# Mutating an antibody Fv against a bacterial nucleotidyltransferase domain-containing protein

The target was a bacterial nucleotidyltransferase domain-containing protein, possibly one domain of it: MKTYLEKVKERRKVVCHMLRTDLKNEAQWLVQLLNAEGFEFKRVYLFGSVTNGKSLSAWSDIDLAIEGLEDAMFYKAYACLLKNSNFSVDLKPFEGLEGSSKEKIIREGWIIYEKE

The starting Fv, numbered sequentially along each chain, was: VH: QVQLVQSGGEVKKPGASVKVSCKASGYLFNYYAVSWVRQAPGQGLEWMGWILPVSSKTNYEQKFQGRVTMTTDTSTGTAYMELRSLTSDDTAVYYCAREYEDFDSDDEIVLMDVWGQGTTVTVSS VL: DIQLTQSPDSLAVSLGERATINCKSSQSLKDEEDDYNPLAWYQQKPGQPPKLLIYWAKTRASGVPDRFSGSGSGTDFTLTISSLQAEDVAVYYCQQYELDSETFGGGTKVDIK

This is the structural model for those sequences.
């Protein structure tokens, strides 16, 4: 007795859940790759539509903010991510962000890596 | 560019099986269902079922339940449809189609928007 | 199981005239409380896969000329080509597309008179 709309919503819910899981897992794997390649950093945040449960317009994107990476190493790390990611990746230097952007990432983002 | 490219035509004897492939490119394969539709010579379109790659969930039309198996290989972005116990009634062109939906839209619409070129399967006695 | 019956089986229409194709469903496609009709129309030319024209019974797909329109609700649906063009010679199919069961109509061949 399910309506068409209910059936579509059910399938969409499954897809969105599994996509979020896949994007989170990919993000974590990419951070481990950066460690294996010898990059030094303190913390990485995953943020954006993956973490906030809203529109999926960017659900193929992985938005990362990296804290504690030397400025000179930033584009090398970014290139490593772009070469290896199965999804679109956007990397930002956390320290270079506007205060409001930092606050939003801290509030809504997920810390997926933190150095002991 | 979104594209579905199917395997080549096949000639089979009654009782055999056929497995048709459908290689996707230009989109995130895992997250859109692939439907299979066939068309016998001079006849209309007949929906066979769909598979959602990310979950491997399938939904088969009752007529084909027990005779059809749909699978995917997510590493290559390829969907497969296998039809067993073939008879001459299974002679048809077999199409794959992407079931597209705009996950950003409030419209919960699912559409067969891109189709493969078709694979002719001939079952001769 | 939902069956779709198209009429006529074939239709010849003069260039620039209106073509009307009917699709009848064995069960109502809309929900009791909602006016949702998961019904689509496809165009198929010889040797080509089907092309989506109309979905949600009435909504034109992207890039489809506005001479194509869909109407109807529940069990009775219509595809109208308001001014037939040469490139519209094809077979047209209606489809109900509920996710657990999808059915196509038998098709209507449209030719120029």
């Amino acid at each position: 007795m399910k309506t068409y709309l209910e059936k579509v919503k059910e399938r969409r819910k499954v897809v969105c859940h599994m996509l979020r899981t896949d994007l989170k897992n990919e993000a974590q794997w990419l951070v481990q790759l950066l460690n294996a390649e010898g990059f030094e950093f303190k913390r990485v945040y995953l943020f954006g539509s993956v973490t906030n449960g809203k529109s999926l317009s960017a659900w193929s994107d992985i938005d990362l903010a990296i804290e504690g990476l030397e400025d000179a190493m930033f584009y090398k790390a970014y290139a490593c991510l772009l070469k290896n990611s199965n999804f679109s990746v956007d990397l930002k230097p956390f320290e270079g962000l506007e205060g409001s952007s930092k606050e939003k990432i801290i509030r809504e983002g997920w810390i997926i890596y933190e150095k002991e | 560019q979104v594209q579905l490219v199917q395997s080549g035509g096949e000639v089979k004897k009654p009782g055999a099986s056929v497995k048709v492939s459908c290689k996707a490119s230009g989109y995130l394969f895992n997250y859109y269902a692939v439907s299979w539709v066939r068309q016998a010579p001079g006849q209309g379109l007949e929906w066979m079922g769909w598979i959602l790659p990310v979950s491997s969930k399938t939904n088969y039309e009752q007529k084909f339940q027990g005779r059809v198996t749909m699978t995917t290989d997510t590493s290559t972005g390829t969907a497969y449809m296998e039809l067993r116990s073939l008879t001459s009634d299974d002679t048809a062109v077999y199409y794959c189609a992407r079931e597209y939906e705009d996950f950003d839209s409030d419209d919960e619409i699912v559409l067969m928007d891109v189709w493969g070129q078709g694979t002719t399967v001939t079952v001769s006695s | 199981d939902i069956q779709l019956t198209q009429s006529p089986d074939s239709l010849a229409v003069s260039l620039g005239e209106r073509a009307t194709i009917n699709c009848k469903s064995s069960q109502s496609l809309k929900d009791e409380e909602d006016d949702y009709n998961p019904l689509a129309w496809y165009q198929q030319k010889p040797g080509q896969p089907p092309k989506l024209l109309i979905y949600w019974a009435k909504t034109r797909a992207s890039g489809v000329p506005d001479r194509f329109s869909g109407s109807g609700s529940g069990t009775d649906f219509t595809l109208t080509i308001s001014s037939l063009q040469a490139e519209d010679v094809a077979v047209y199919y209606c489809q109900q597309y509920e996710l657990d069961s999808e059915t196509f109509g038998g098709g209507t061949k449209v030719d120029i008179k």

Every structure and binding outcome described here was predicted by computation, and nothing was measured.

## Heavy CDR3 around target Arg12 and Ser57

Step 1 made heavy Phe103Lys/Glu108Asp. Heavy Phe103 had rested against target Arg12, Val15 and Trp59, and heavy Glu108 against target Lys9. Predicted affinity was about the same, so the starting design remained the parent. The lysine only grazed target Ser57, while the aspartate stayed on target Lys9 and added a salt bridge to target Arg12. That bridge may have offset the loss of the ring's contacts.

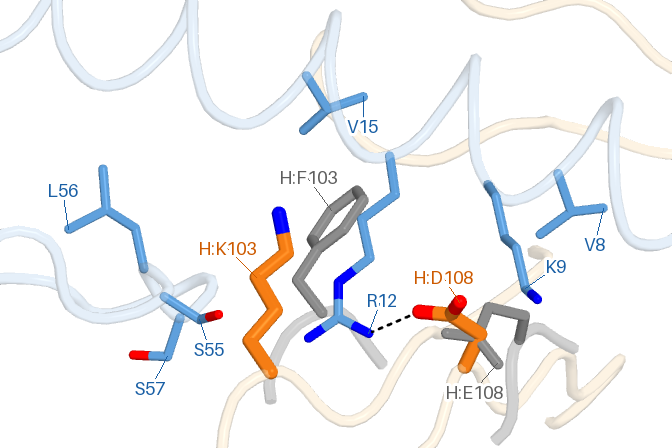
Heavy Phe103Lys/Glu108Asp near target Lys9, Arg12, Val15 and Ser57, with old side chains gray, new ones orange and target residues blue. The close-ups each come from a single predicted structure, whose polar contacts are dashed; the text counts only contacts that most of the models share.

Step 2 combined heavy Asp104Glu/Ile109Thr with light Pro38Asp. Of the old residues, only heavy Asp104 had a steady contact, lying against target Ser57 and hydrogen bonding to its backbone. The modelled interaction hardly changed, and the parent was kept. Heavy Glu104 still hydrogen bonded to that serine, heavy Thr109 stayed clear of the target, and light Asp38 just reached target Leu5. Either acid seemed able to serve beside this target loop.

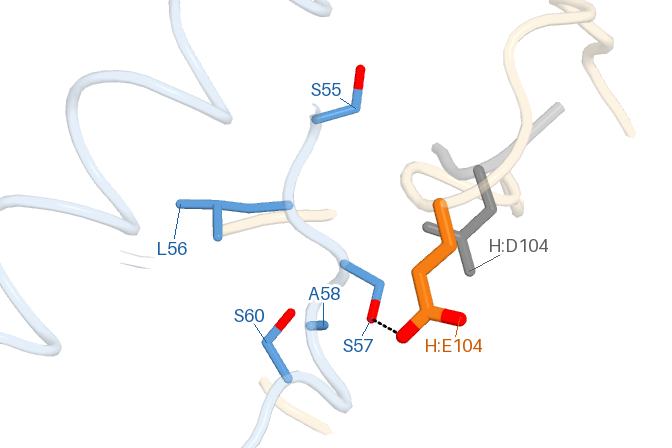
Heavy Asp104Glu beside target Ser55, Leu56, Ser57, Ala58 and Ser60.

## Heavy CDR1 and the base of heavy CDR3

Step 3 introduced heavy Tyr31Ile/Val110Tyr. Heavy Tyr31 had covered target Val15, Leu19, Trp59 and Phe87 and hydrogen bonded to target Asp22, while heavy Val110 had touched target Val8. The variant was a far poorer predicted binder and was dropped. It could not be placed reliably on the target, so its contacts were unknown. Isoleucine lacks tyrosine's reach and hydroxyl, and a ring at heavy 110 may have crowded the target helix. Either could have been responsible.

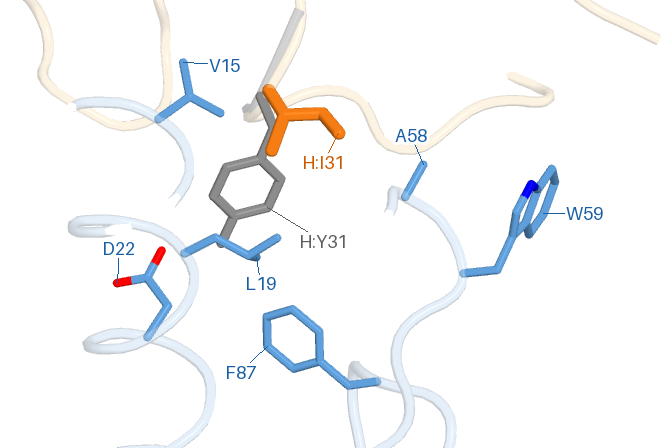
Heavy Tyr31Ile with target Val15, Leu19, Asp22, Trp59 and Phe87.

In step 4, heavy Glu99Phe replaced an acid that had formed a salt bridge with target Arg11. Predicted affinity was lower, and the glutamate stayed. No dependable binding geometry emerged, but this single mutation showed that the position mattered, probably because a bulky, neutral ring could not balance the arginine's charge.

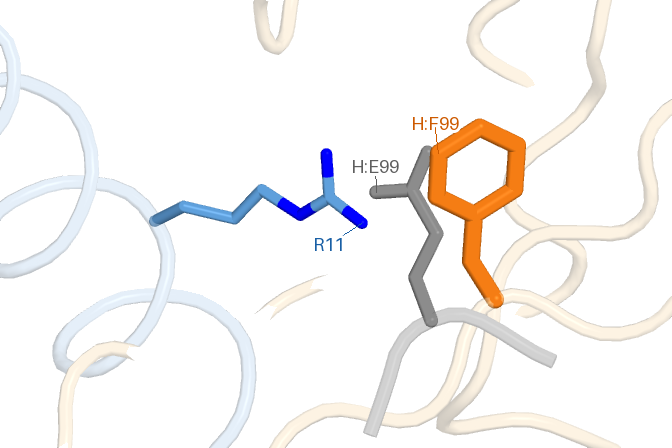
Heavy Glu99Phe next to target Arg11.

## The middle of heavy CDR3

Step 5 made heavy Phe103Leu/Glu108Ile, exchanging the ring that met target Arg12, Val15 and Trp59 and the acid that lay along target Lys9. The modelled interaction got stronger, and this variant became the parent. Heavy Leu103 sat against target Val15, heavy Ile108 brushed target Arg12, and light Asp34 gained contact with target Leu5. Aliphatic side chains may suit the nonpolar face of this helix, though these sparse contacts did not clearly explain the gain.

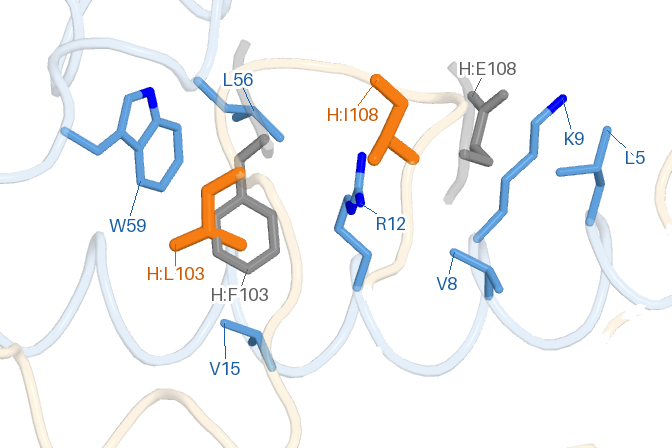
Heavy Phe103Leu/Glu108Ile among target Leu5, Val8, Lys9, Arg12, Val15 and Trp59.

Step 6 paired heavy Leu103Phe with light Asp31Ser. The leucine had contacted target Val15, and the aspartate target Thr3. Predicted affinity held level, and the parent stood. The restored ring touched target Arg12 and Val15, whereas the serine made no lasting contact. Heavy 103 appeared to accept either hydrophobic residue, which hinted, without proving it, that heavy Ile108 had mattered more in step 5.

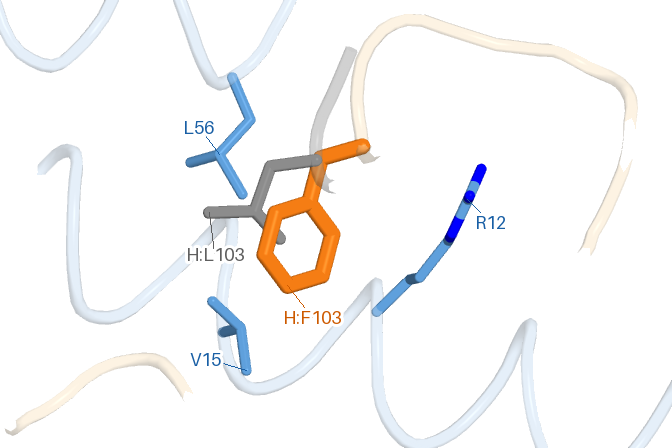
Heavy Leu103Phe with target Arg12, Val15 and Leu56.

## The target's aromatic patch and paired arginines

The mutations in step 7 were heavy Tyr31His/Glu99Asp. The tyrosine had lain across target Val15, Leu19 and Phe87 with its hydrogen bond to target Asp22, and the glutamate had paired with target Arg11. Predicted affinity was much lower, and both mutations were discarded. The modelled complex was too uncertain to read. Both replacements are related to the originals but shorter, so one or both may have fallen short of their partners.

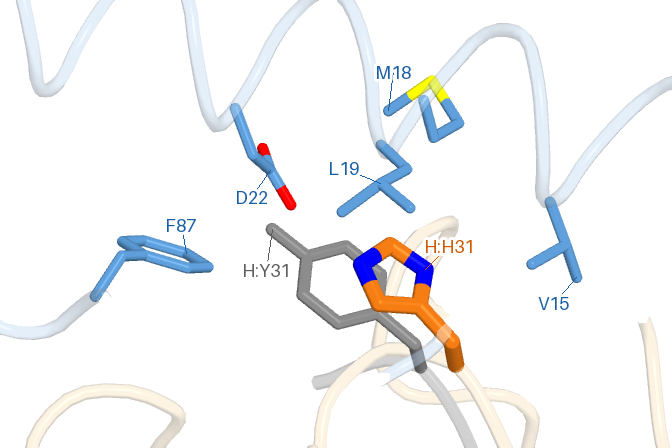
Heavy Tyr31His with target Val15, Met18, Leu19, Asp22 and Phe87.

Step 8 tried heavy Leu28Arg/Ser105Glu. Heavy Leu28 had leaned on target Phe87, and the backbone of heavy Ser105 had hydrogen bonded to target Arg12. The result was a comparable predicted binder and was not carried forward. The new arginine spread over target Ala58, Trp59 and Phe87 and bonded to the alanine's backbone, yet these added contacts brought no evident benefit. Heavy Glu105 preserved the bond to target Arg12, plausibly because it did not require the side chain.

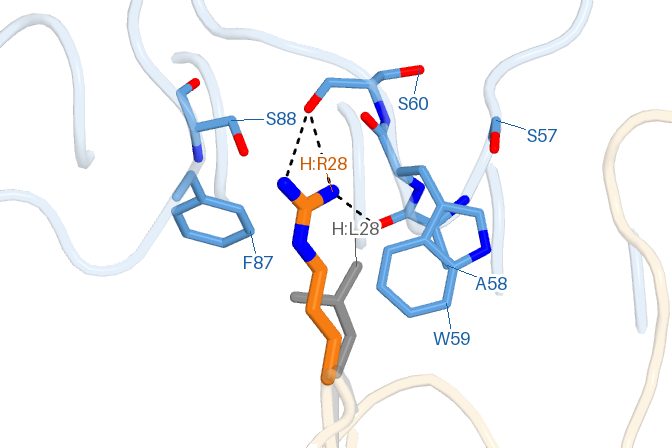
Heavy Leu28Arg near target Ala58, Trp59 and Phe87.

Step 9 joined heavy Glu101Arg/Ile109Leu to light Tyr97His. Heavy Glu101 had formed salt bridges with target Arg11 and Arg12. Light Tyr97 had rested on target Tyr4, which heavy Ile109 only skimmed. The modelled interaction got much weaker, and the parent was retained. The variant had no trustworthy placement. Repulsion between the new arginine and the target's pair was the likeliest cause, although the other mutations could have contributed.

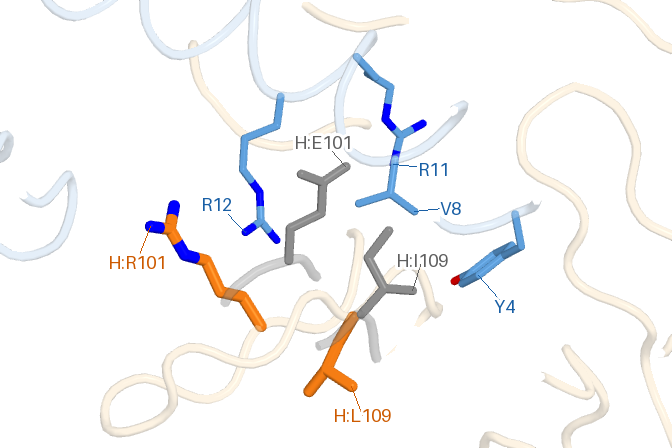
Heavy Glu101Arg/Ile109Leu, with the variant laid onto the parent's pose, near target Tyr4, Val8, Arg11 and Arg12.

## Light CDR3 and the heavy-chain loops

Step 10 was light Glu98Asp alone, at a residue salt-bridged to target Lys7. Predicted affinity was higher, and the mutation entered the parent. The aspartate kept the bridge, and a close approach between the like charges of light Glu33 and target Glu6 disappeared. The shorter acid may have held the lysine at less cost in flexibility, and relief of that repulsion may also have helped.

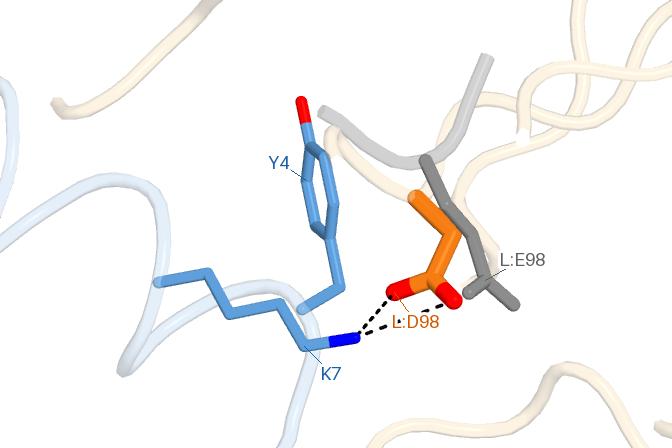
Light Glu98Asp beside target Tyr4 and Lys7.

In step 11, heavy Asp106Ser changed a residue that had only glanced off target Ser57. The modelled interaction was essentially unchanged, so the aspartate stayed. The serine made a similarly faint contact with target Leu56, suggesting that this peripheral charge contributed little.

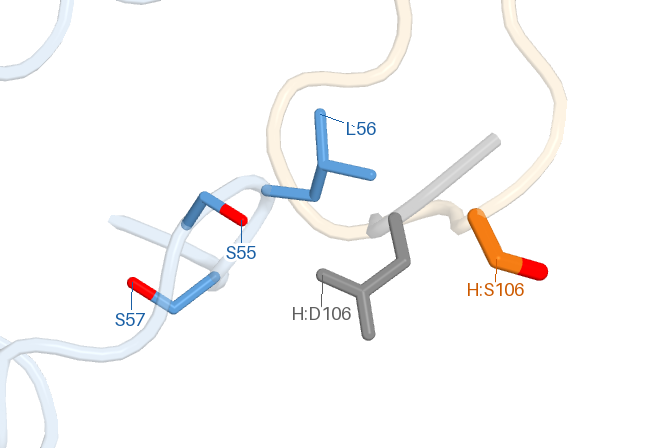
Heavy Asp106Ser near target Ser55, Leu56 and Ser57.

Step 12 combined heavy Tyr31Phe/Asp104Glu with light Leu99Val. Heavy Tyr31 had held its hydrophobic patch and its bond to target Asp22, and heavy Asp104 had loosely bordered target residues 57 to 60. Light Leu99 had nestled against target Lys7, Val8 and Arg11. This was a much poorer predicted binder and was set aside. The phenylalanine touched target Val15, Met18 and Leu19 but lost target Asp22 and Phe87, and the valine merely grazed target Tyr4. Heavy Glu104 bonded to target Ser57, as it had without apparent harm in step 2. The missing hydroxyl, the smaller light-chain residue, or both were therefore the likelier causes.

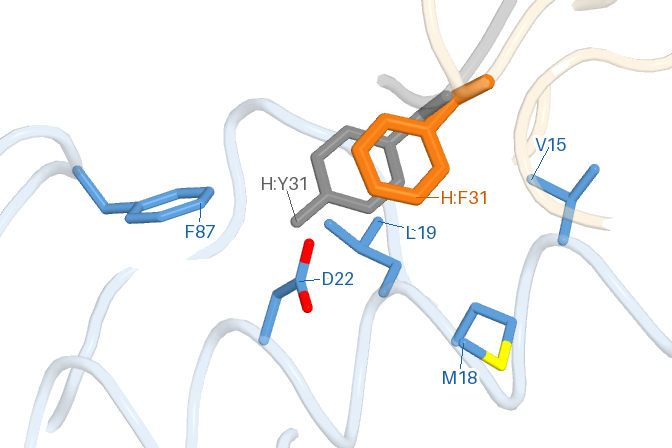
Heavy Tyr31Phe with target Val15, Met18, Leu19, Asp22 and Phe87.

Step 13 made heavy Ser55Gly/Leu103Gly and light Asp98Met. Heavy Ser55 had lightly touched target Val14 and Met18. Heavy Leu103 had contacted target Arg12 and Val15 and shared a backbone hydrogen bond with target Ala58, while light Asp98 had paired with target Lys7. Predicted affinity was lower, and the parent was kept. The Fv shifted on the target, bringing light Met98 onto target Leu5 and taking heavy Ile108 off target Leu5 and Val8. Heavy Gly103 offered only a backbone bond to target Arg12, and heavy Gly55 had no stable contact. Lost packing and the lost salt bridge probably outweighed the new contacts.

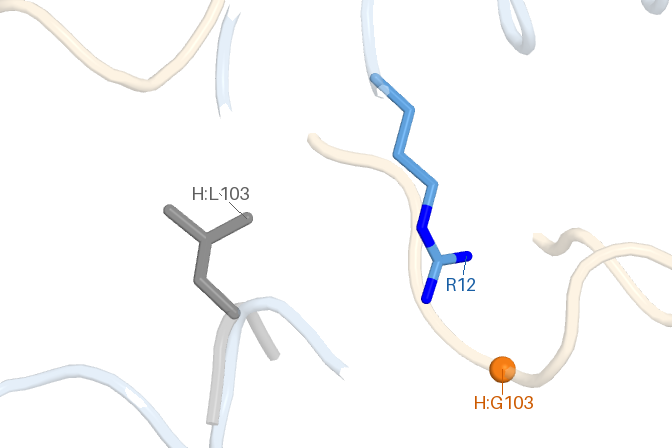
Heavy Leu103Gly and target Arg12, with the parent laid onto the variant's pose.

## Target Arg12 and the loop bearing Trp59

Step 14 introduced heavy Glu101Asp/Asp102Glu/Ile109Val. Heavy Glu101 had bridged target Arg11 and Arg12, heavy Asp102 had bonded to the latter through its backbone, and heavy Ile109 had no consistent contact. The variant was a better predicted binder and became the parent. Heavy Asp101 now lay against target Arg12 and formed a salt bridge with it alone. Heavy Glu102 kept the backbone bond, heavy Val109 brushed target Tyr4 and Arg12, and heavy Leu103 reached target Cys16. The loop may have fitted more closely around the arginine, but no single mutation could be credited.

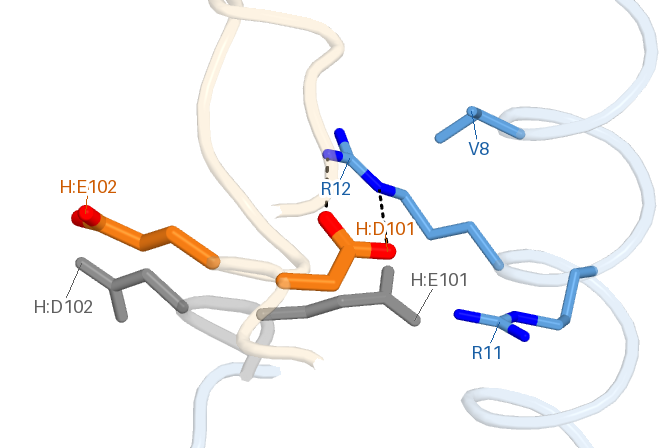
Heavy Glu101Asp/Asp102Glu with target Val8, Arg11 and Arg12.

Step 15 made heavy Leu28Pro/Ser55Ala. In this parent, the leucine had touched target Ala58 and the serine target Met18. The modelled interaction got stronger, and both mutations were kept. The proline lay against target Ala58 and Trp59. The alanine only skimmed target Val14 and Met18, while neighbouring heavy Val54 gained contact with target Val15. Proline may have steadied heavy CDR1 against the tryptophan, though its effect was not separated from the alanine's.

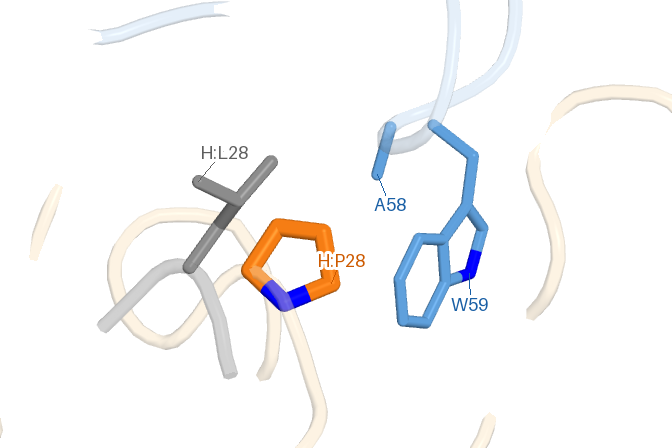
Heavy Leu28Pro beside target Ala58 and Trp59.

## The whole interface

The best design came from step 15 and was a far better predicted binder than the start, with a confidently modelled interface. It carried heavy Leu28Pro/Ser55Ala/Glu101Asp/Asp102Glu/Phe103Leu/Glu108Ile/Ile109Val and light Glu98Asp.

Its sequence was: VH: QVQLVQSGGEVKKPGASVKVSCKASGYPFNYYAVSWVRQAPGQGLEWMGWILPVASKTNYEQKFQGRVTMTTDTSTGTAYMELRSLTSDDTAVYYCAREYDELDSDDIVVLMDVWGQGTTVTVSS VL: DIQLTQSPDSLAVSLGERATINCKSSQSLKDEEDDYNPLAWYQQKPGQPPKLLIYWAKTRASGVPDRFSGSGSGTDFTLTISSLQAEDVAVYYCQQYDLDSETFGGGTKVDIK

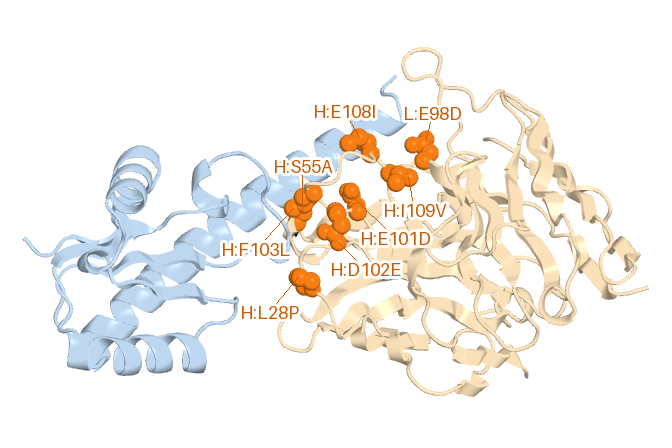
The whole final complex, with the target pale blue, the binder pale orange and side chains that differ from the start as orange spheres.

The predictions favored acids facing the basic residues of the target helix: heavy Glu99 for target Arg11, heavy Asp101 for target Arg12, and light Asp98 and Asp100 for target Lys7. Length mattered as well as charge, since aspartate outperformed glutamate at light 98. The backbone of heavy 102, 105 and 107 also held target Arg12.

Around these charges, they favored aliphatic side chains: heavy Leu103 on target Val15, heavy Ile108 on target Leu5, Val8 and Lys9, and heavy Val110 and light Leu99 on target Val8. Heavy Tyr31 supplied both a ring for target Val15, Leu19 and Phe87 and a hydroxyl for target Asp22, while compact heavy Pro28 met target Ala58 and Trp59. Polar substitutions at heavy 104 to 106 offered no apparent gain.

The predictions argued most directly against an aromatic ring in place of heavy Glu99. Every variant lacking heavy Tyr31 also had much lower predicted affinity, though each carried other mutations. With the same caveat, the predictions disfavored a positive charge at heavy 101, a bulky ring at heavy 110, a smaller residue at light 99, and glycine at heavy 103 together with loss of the acid at light 98.